# A nanobody against a Crp/Fnr family regulator

The target was a bacterial transcriptional regulator of the Crp/Fnr family. The site combined a hydrophobic patch, formed by the N-terminal region and nearby strands, with loops rich in charged residues.

Target sequence: MSLSIKNRTNLIKRTQLFSSLTDFELDQLVNKMVVKQYKKNETILYEEDTNEYMYIILLGKVKVVRTTEDGKEIILAIHQSGSFFGEMSLIDGKTAPASVIATEDSLISIISKTDFFAIIFSQNKITKNLLEILCDRLRKSWDTIQLLNFNNAAQRTKMLFLMLADEYGEKTPEGIILNIKLTHQDISDMTGLTRETVTRVIDKFQKNKEITILKDKYIRLGSNFLQKDLNVLT

Starting nanobody: QVQLQESGGGLVQPGGSLRLSCAASGTFNRINSLGWYRQAPGKERELVASINSNGDTLYAESVEGRFTISRDNVKNTLYLQMNSLKPEDTAMYYCRDLATESWGQGTQVTVSS

Residues are numbered sequentially along each chain, without an antibody numbering scheme. All structures and binding effects were computed rather than measured. Each trial made one or more swaps in the parent, meaning the best design up to that point.

## 1. Asn32Val

The binder bearing Asn32Val was predicted to engage the target far less tightly than the parent. In CDR1, Asn32 had hydrogen-bonded to target Lys61. A valine side chain cannot do so, which may explain the loss, although the variant could not be placed reliably on the target. The parent was kept.

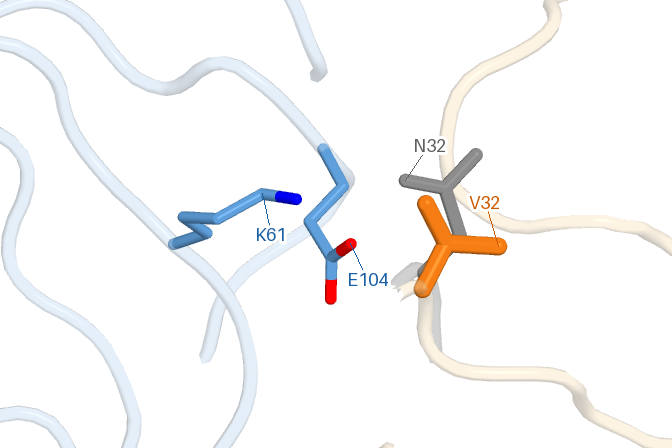
Asn32Val overlaid on the parent's pose near target Lys61 and Glu104, with the old side chain gray, the new one orange and target residues blue. Only one of the repeated predictions is pictured each time, with dashes for its possible hydrogen bonds; the text goes by what most predictions agree on, which may be fewer bonds.

## 2. Leu98Tyr

The Leu98Tyr variant lost much of its predicted affinity and was dropped. Leu98, in CDR3, had rested against target Leu59 and Asp105 and formed a main-chain hydrogen bond with the latter. The variant's binding geometry was uncertain, but a bulky aromatic ring may have fitted poorly where the backbones met.

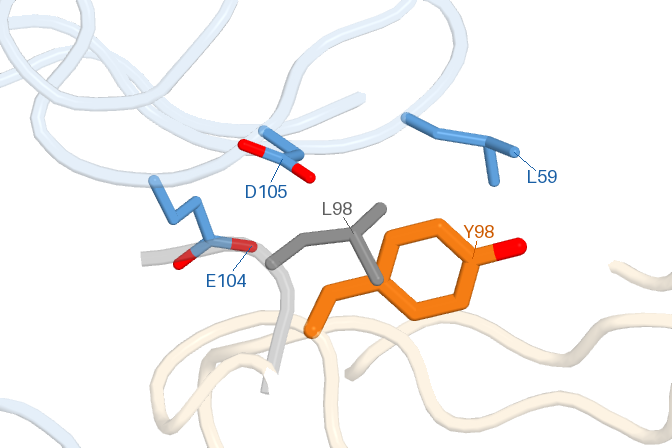
Leu98Tyr beside target Leu59, Glu104 and Asp105.

## 3. Arg30His, Asn32Ser, Ser33Ala and Tyr59Ile

These four swaps sharply reduced predicted affinity, and none was kept. In the parent's CDR1, Arg30 had hydrogen-bonded to target Asn179 and Tyr218, Asn32 to target Lys61, and Ser33 to target Glu104. In CDR2, Tyr59 had made a backbone hydrogen bond with target Asn7. Shortening or removing several polar groups plausibly weakened this network, but no dependable model emerged and no single swap could be blamed.

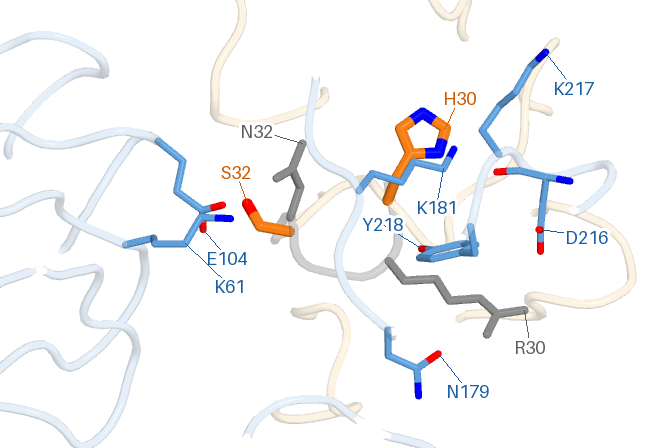
Arg30His and Asn32Ser overlaid on the parent's pose near target Lys61, Glu104, Asn179 and Tyr218.

## 4. Ser50Lys

With Ser50Lys, the modelled interaction suffered badly, and the parent stood. The small Ser50 of CDR2 had lain against target Leu59. A long, charged lysine probably suited this close, nonpolar contact poorly, though the complex was too uncertain to show it.

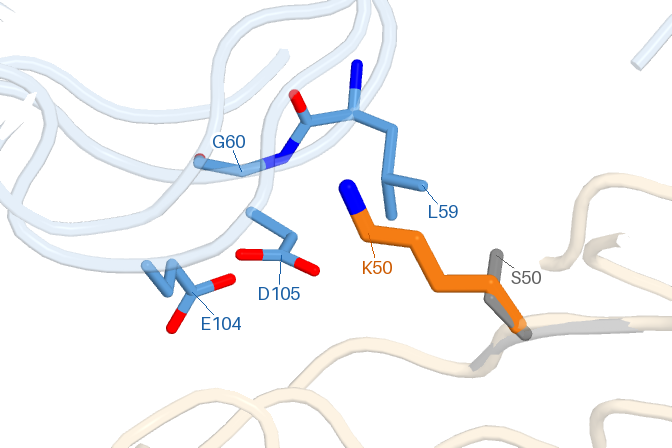
Ser50Lys overlaid on the parent's pose near target Leu59, Gly60, Glu104 and Asp105.

## 5. Phe28Ser and Ser33Leu

The binder bearing Phe28Ser and Ser33Leu was expected to bind far less tightly and was set aside. In CDR1, Phe28 had only grazed target Tyr218, whereas Ser33 had bonded to target Glu104 through both backbone and side chain. Losing that hydroxyl was a plausible cause, but the swaps were not separated and the variant's placement was unresolved.

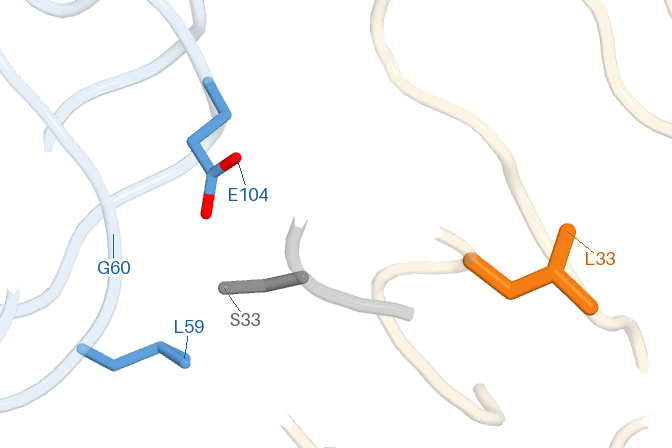
Ser33Leu overlaid on the parent's pose near target Leu59, Gly60 and Glu104.

## 6. Asn32Gln

The Asn32Gln variant lost predicted affinity and was not retained. Glutamine preserved the amide that had bonded to target Lys61, yet gave no trustworthy binding geometry. Together with the valine result, this suggested that binder position 32 needed both a polar group and the right reach.

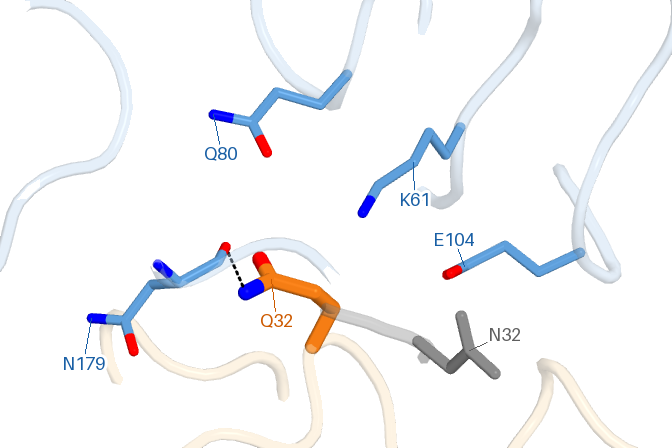
Asn32Gln among target Lys61, Gln80, Glu104 and Asn179.

## 7. Phe28Lys, Arg30Tyr, Ser33His and Ser50Tyr

This combination reduced predicted affinity, leaving the parent in place. Besides changing the peripheral Phe28, it replaced Arg30, the partner of target Asn179 and Tyr218, and put rings in place of the serines facing target Glu104 and Leu59. Crowding or lost hydrogen bonds could have contributed, but without a reliable complex the cause remained open.

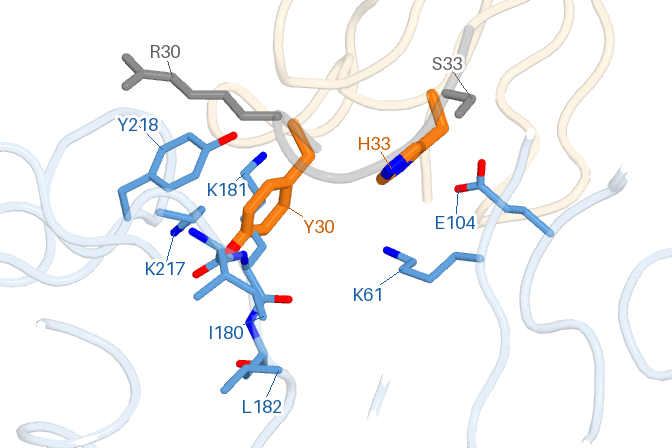
Arg30Tyr and Ser33His overlaid on the parent's pose near target Lys61, Glu104, Lys181 and Tyr218.

## 8. Tyr59Ser and Arg96Ala

With Tyr59Ser and Arg96Ala, the computed interaction suffered severely, and both were discarded. Arg96, in CDR3, had formed a salt bridge with target Asp105 that alanine could not replace. Serine could in principle keep the backbone bond from Tyr59 to target Asn7, but the variant's position was uncertain and either swap may have mattered.

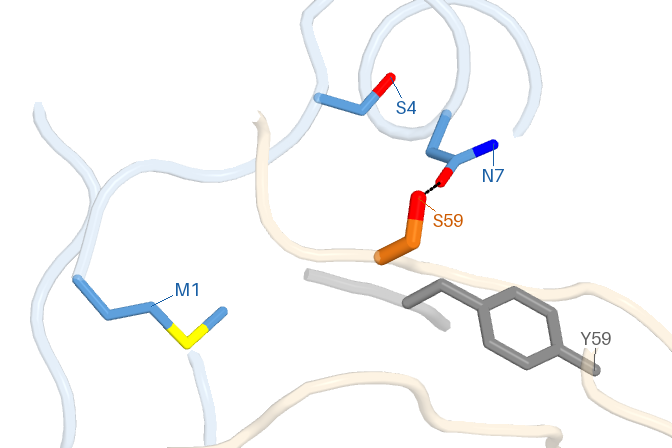
Tyr59Ser near target Met1, Ser4 and Asn7.

## 9. Leu98Ile

The binder bearing Leu98Ile was predicted to engage the target far less tightly, with no convincing binding mode, so leucine stayed. Isoleucine matches leucine in size but branches nearer the backbone, which may have disturbed the fit against target Leu59 and Asp105. As with tyrosine, shape appeared to matter at this binder position.

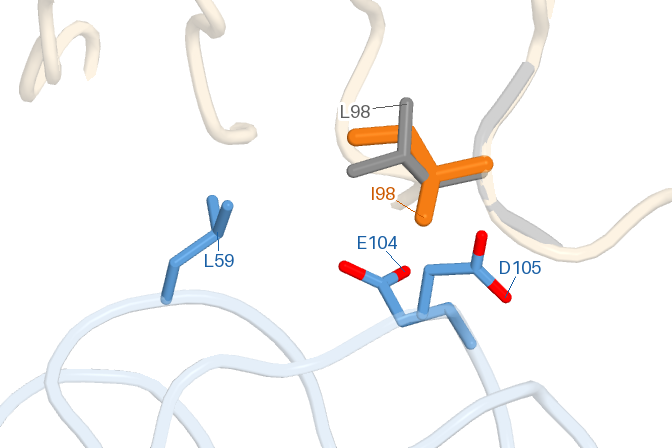
Leu98Ile overlaid on the parent's pose beside target Leu59, Glu104 and Asp105.

## 10. Asn29Gln

The Asn29Gln variant roughly kept its predicted affinity and did not displace the parent. In CDR1, Asn29 had leaned on target Lys181, while the longer glutamine merely brushed target Tyr218. Binder Ala99 also lost contact with target Glu104. Neither lost contact seemed essential.

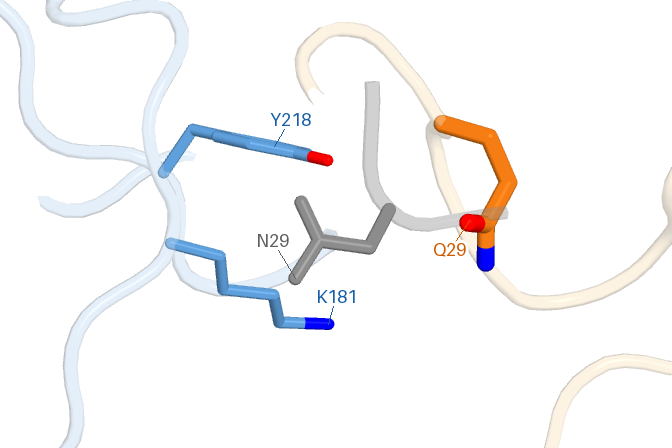
Asn29Gln near target Lys181 and Tyr218.

## 11. Leu58Ile

The Leu58Ile swap enhanced predicted affinity, and the variant became the parent. In CDR2, Leu58 had nestled against target Met1, Leu3, Leu11 and Leu107. Isoleucine retained target Leu3 and Leu11 and exchanged the others for target Leu59, perhaps fitting the hydrophobic patch better. Elsewhere, binder Leu98 gained contact with target Glu104, and binder Glu61 lost a side-chain hydrogen bond to target Ser2.

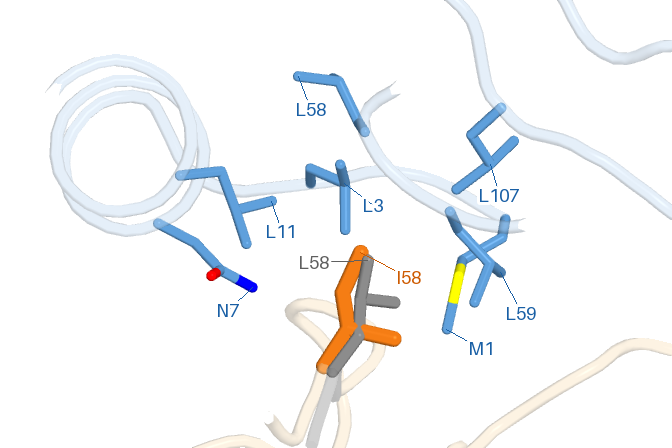
Leu58Ile among target Met1, Leu3, Leu11, Leu59 and Leu107.

## 12. Ile31Asp and Asp56Thr

With Ile31Asp and Asp56Thr, the modelled interaction benefited greatly, and both were carried forward. In the parent's CDR1, Ile31 had lain against target Lys61, Tyr168 and Ile180, with a backbone hydrogen bond to target Lys61. Aspartate kept that bond and the target Ile180 contact, while adding a salt bridge to target Lys61 and hydrogen bonds to target Tyr218 and the backbone of target Lys181.

In CDR2, Thr56 replaced a salt bridge to target Arg14 with a hydrogen bond. Binder Phe28, Arg30 and Leu98 lost contacts with target Tyr218, Glu170 and Glu104, respectively. The polar network around Asp31 offered a likely explanation for the gain, though neither swap was tested alone.

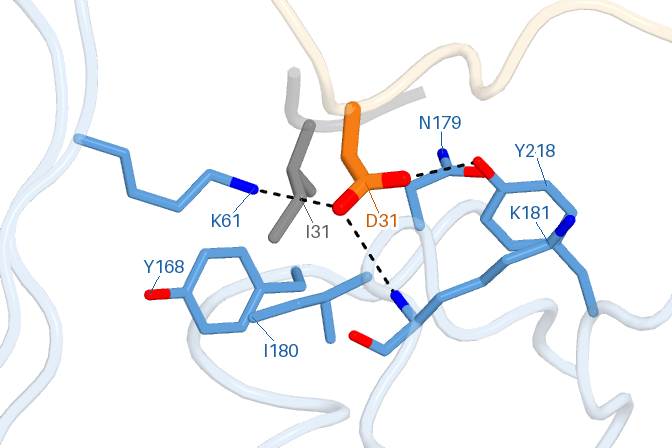
Ile31Asp among target Lys61, Tyr168, Ile180, Lys181 and Tyr218.

## 13. Asn29Asp and Asn54Gln

The binder bearing Asn29Asp and Asn54Gln was expected to bind far less tightly and was dropped. Asp29 turned a hydrogen bond with target Lys181 into a salt bridge, while CDR2 position 54 made no lasting contact before or after. Binder Arg30 lost its hydrogen bond to target Asn179, but binder Ser33 and Ile58 gained packing against target Leu59 and Leu107, respectively. These changes did not readily explain so large a decline.

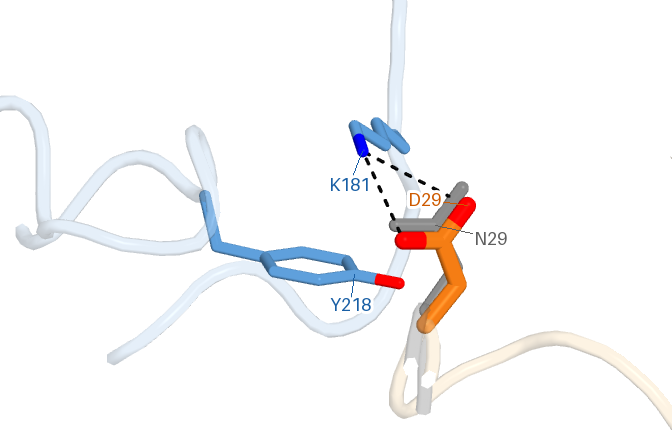
Asn29Asp near target Lys181 and Tyr218.

## 14. Asn29Asp, Asn52Thr, Thr100Lys and Glu101Thr

This variant gained predicted affinity and became the parent. Asp29 again formed a salt bridge with target Lys181. In CDR3, Thr101 settled against target Lys40, which Glu101 had only skimmed, while Lys100 and the CDR2 residue Thr52 remained marginal contacts. Because Asn29Asp had now accompanied both a loss and a gain, its salt bridge alone could not account for the outcome.

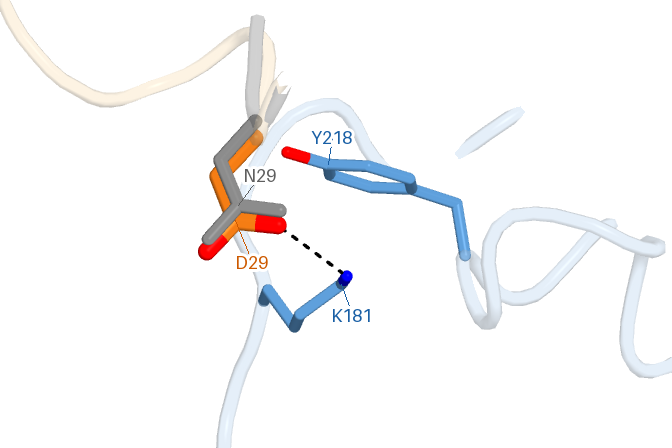
Asn29Asp beside target Lys181 and Tyr218.

## 15. Thr27Asn and Asp31Trp

These swaps reduced predicted affinity and were not kept. In CDR1, Asn27 lost the contact that threonine had made with target Asp216. Trp31 kept its backbone hydrogen bonds and spread onto target Gln80 and Tyr168, but gave up the salt bridge to target Lys61 and the side-chain hydrogen bonds. Binder Asn32 also lost its bond to target Lys61, although binder Asp29 gained one to target Tyr218. Broader packing apparently failed to offset these losses.

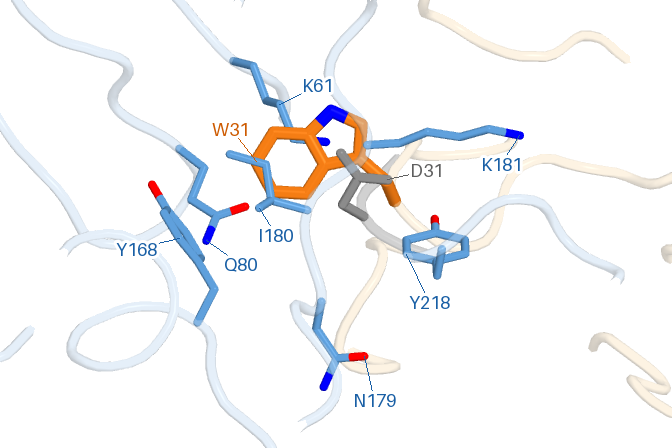
Asp31Trp among target Lys61, Gln80, Tyr168, Ile180, Lys181 and Tyr218.

## 16. Ser53Lys and Tyr59Gly

With Ser53Lys and Tyr59Gly, the computed interaction suffered heavily, and the parent stood. In CDR2, Lys53 kept the hydrogen bond to target Gln80 and added one to the backbone of target Asn179, while Gly59 kept the backbone bond to target Asn7. However, binder Asp31 lost hydrogen bonds to target Lys181 and Tyr218, and binder Ile58 left target Leu3. Glycine may have loosened the strand, or lysine may have disturbed CDR1.

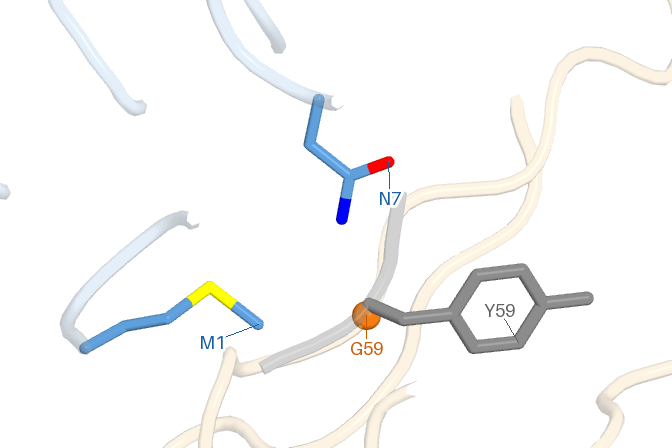
Tyr59Gly near target Met1 and Asn7.

## The resulting design

The best design came from trial 14 and carried Asn29Asp, Ile31Asp, Asn52Thr, Asp56Thr, Leu58Ile, Thr100Lys and Glu101Thr. Its interface was modelled with confidence, and its predicted binding was far better than that of the starting nanobody.

Final sequence: QVQLQESGGGLVQPGGSLRLSCAASGTFDRDNSLGWYRQAPGKERELVASITSNGTTIYAESVEGRFTISRDNVKNTLYLQMNSLKPEDTAMYYCRDLAKTSWGQGTQVTVSS

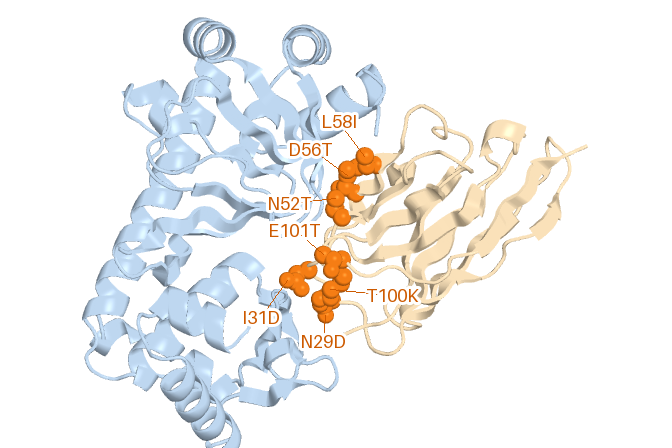
The final complex, with the target pale blue, the binder pale orange and side chains differing from the start as orange spheres.

## What the target wanted from a binder

The predictions favored a polar CDR1: Asp31 facing target Lys61, Lys181 and Tyr218, with Asn32 bonding to target Lys61. They also supported keeping Arg30 for target Asn179, Asp216 and Tyr218, and a small hydroxyl at binder position 33 for target Glu104. Binder position 29 appeared more permissive.

In CDR2, they favored hydrophobic Ile58 against target Leu3, Leu11 and Leu59, and a small Ser50. Neutral Thr56 was acceptable beside target Arg14. In CDR3, they favored Leu98 against target Leu59 and Asp105, with Arg96 supplying a countercharge to the latter.

The swaps most clearly disfavored were those tested alone: valine or glutamine at binder position 32, lysine at 50, and tyrosine or isoleucine at 98. Evidence from combined swaps also argued, less firmly, against tryptophan at 31 and against replacing Arg30, Ser33, Tyr59 or Arg96.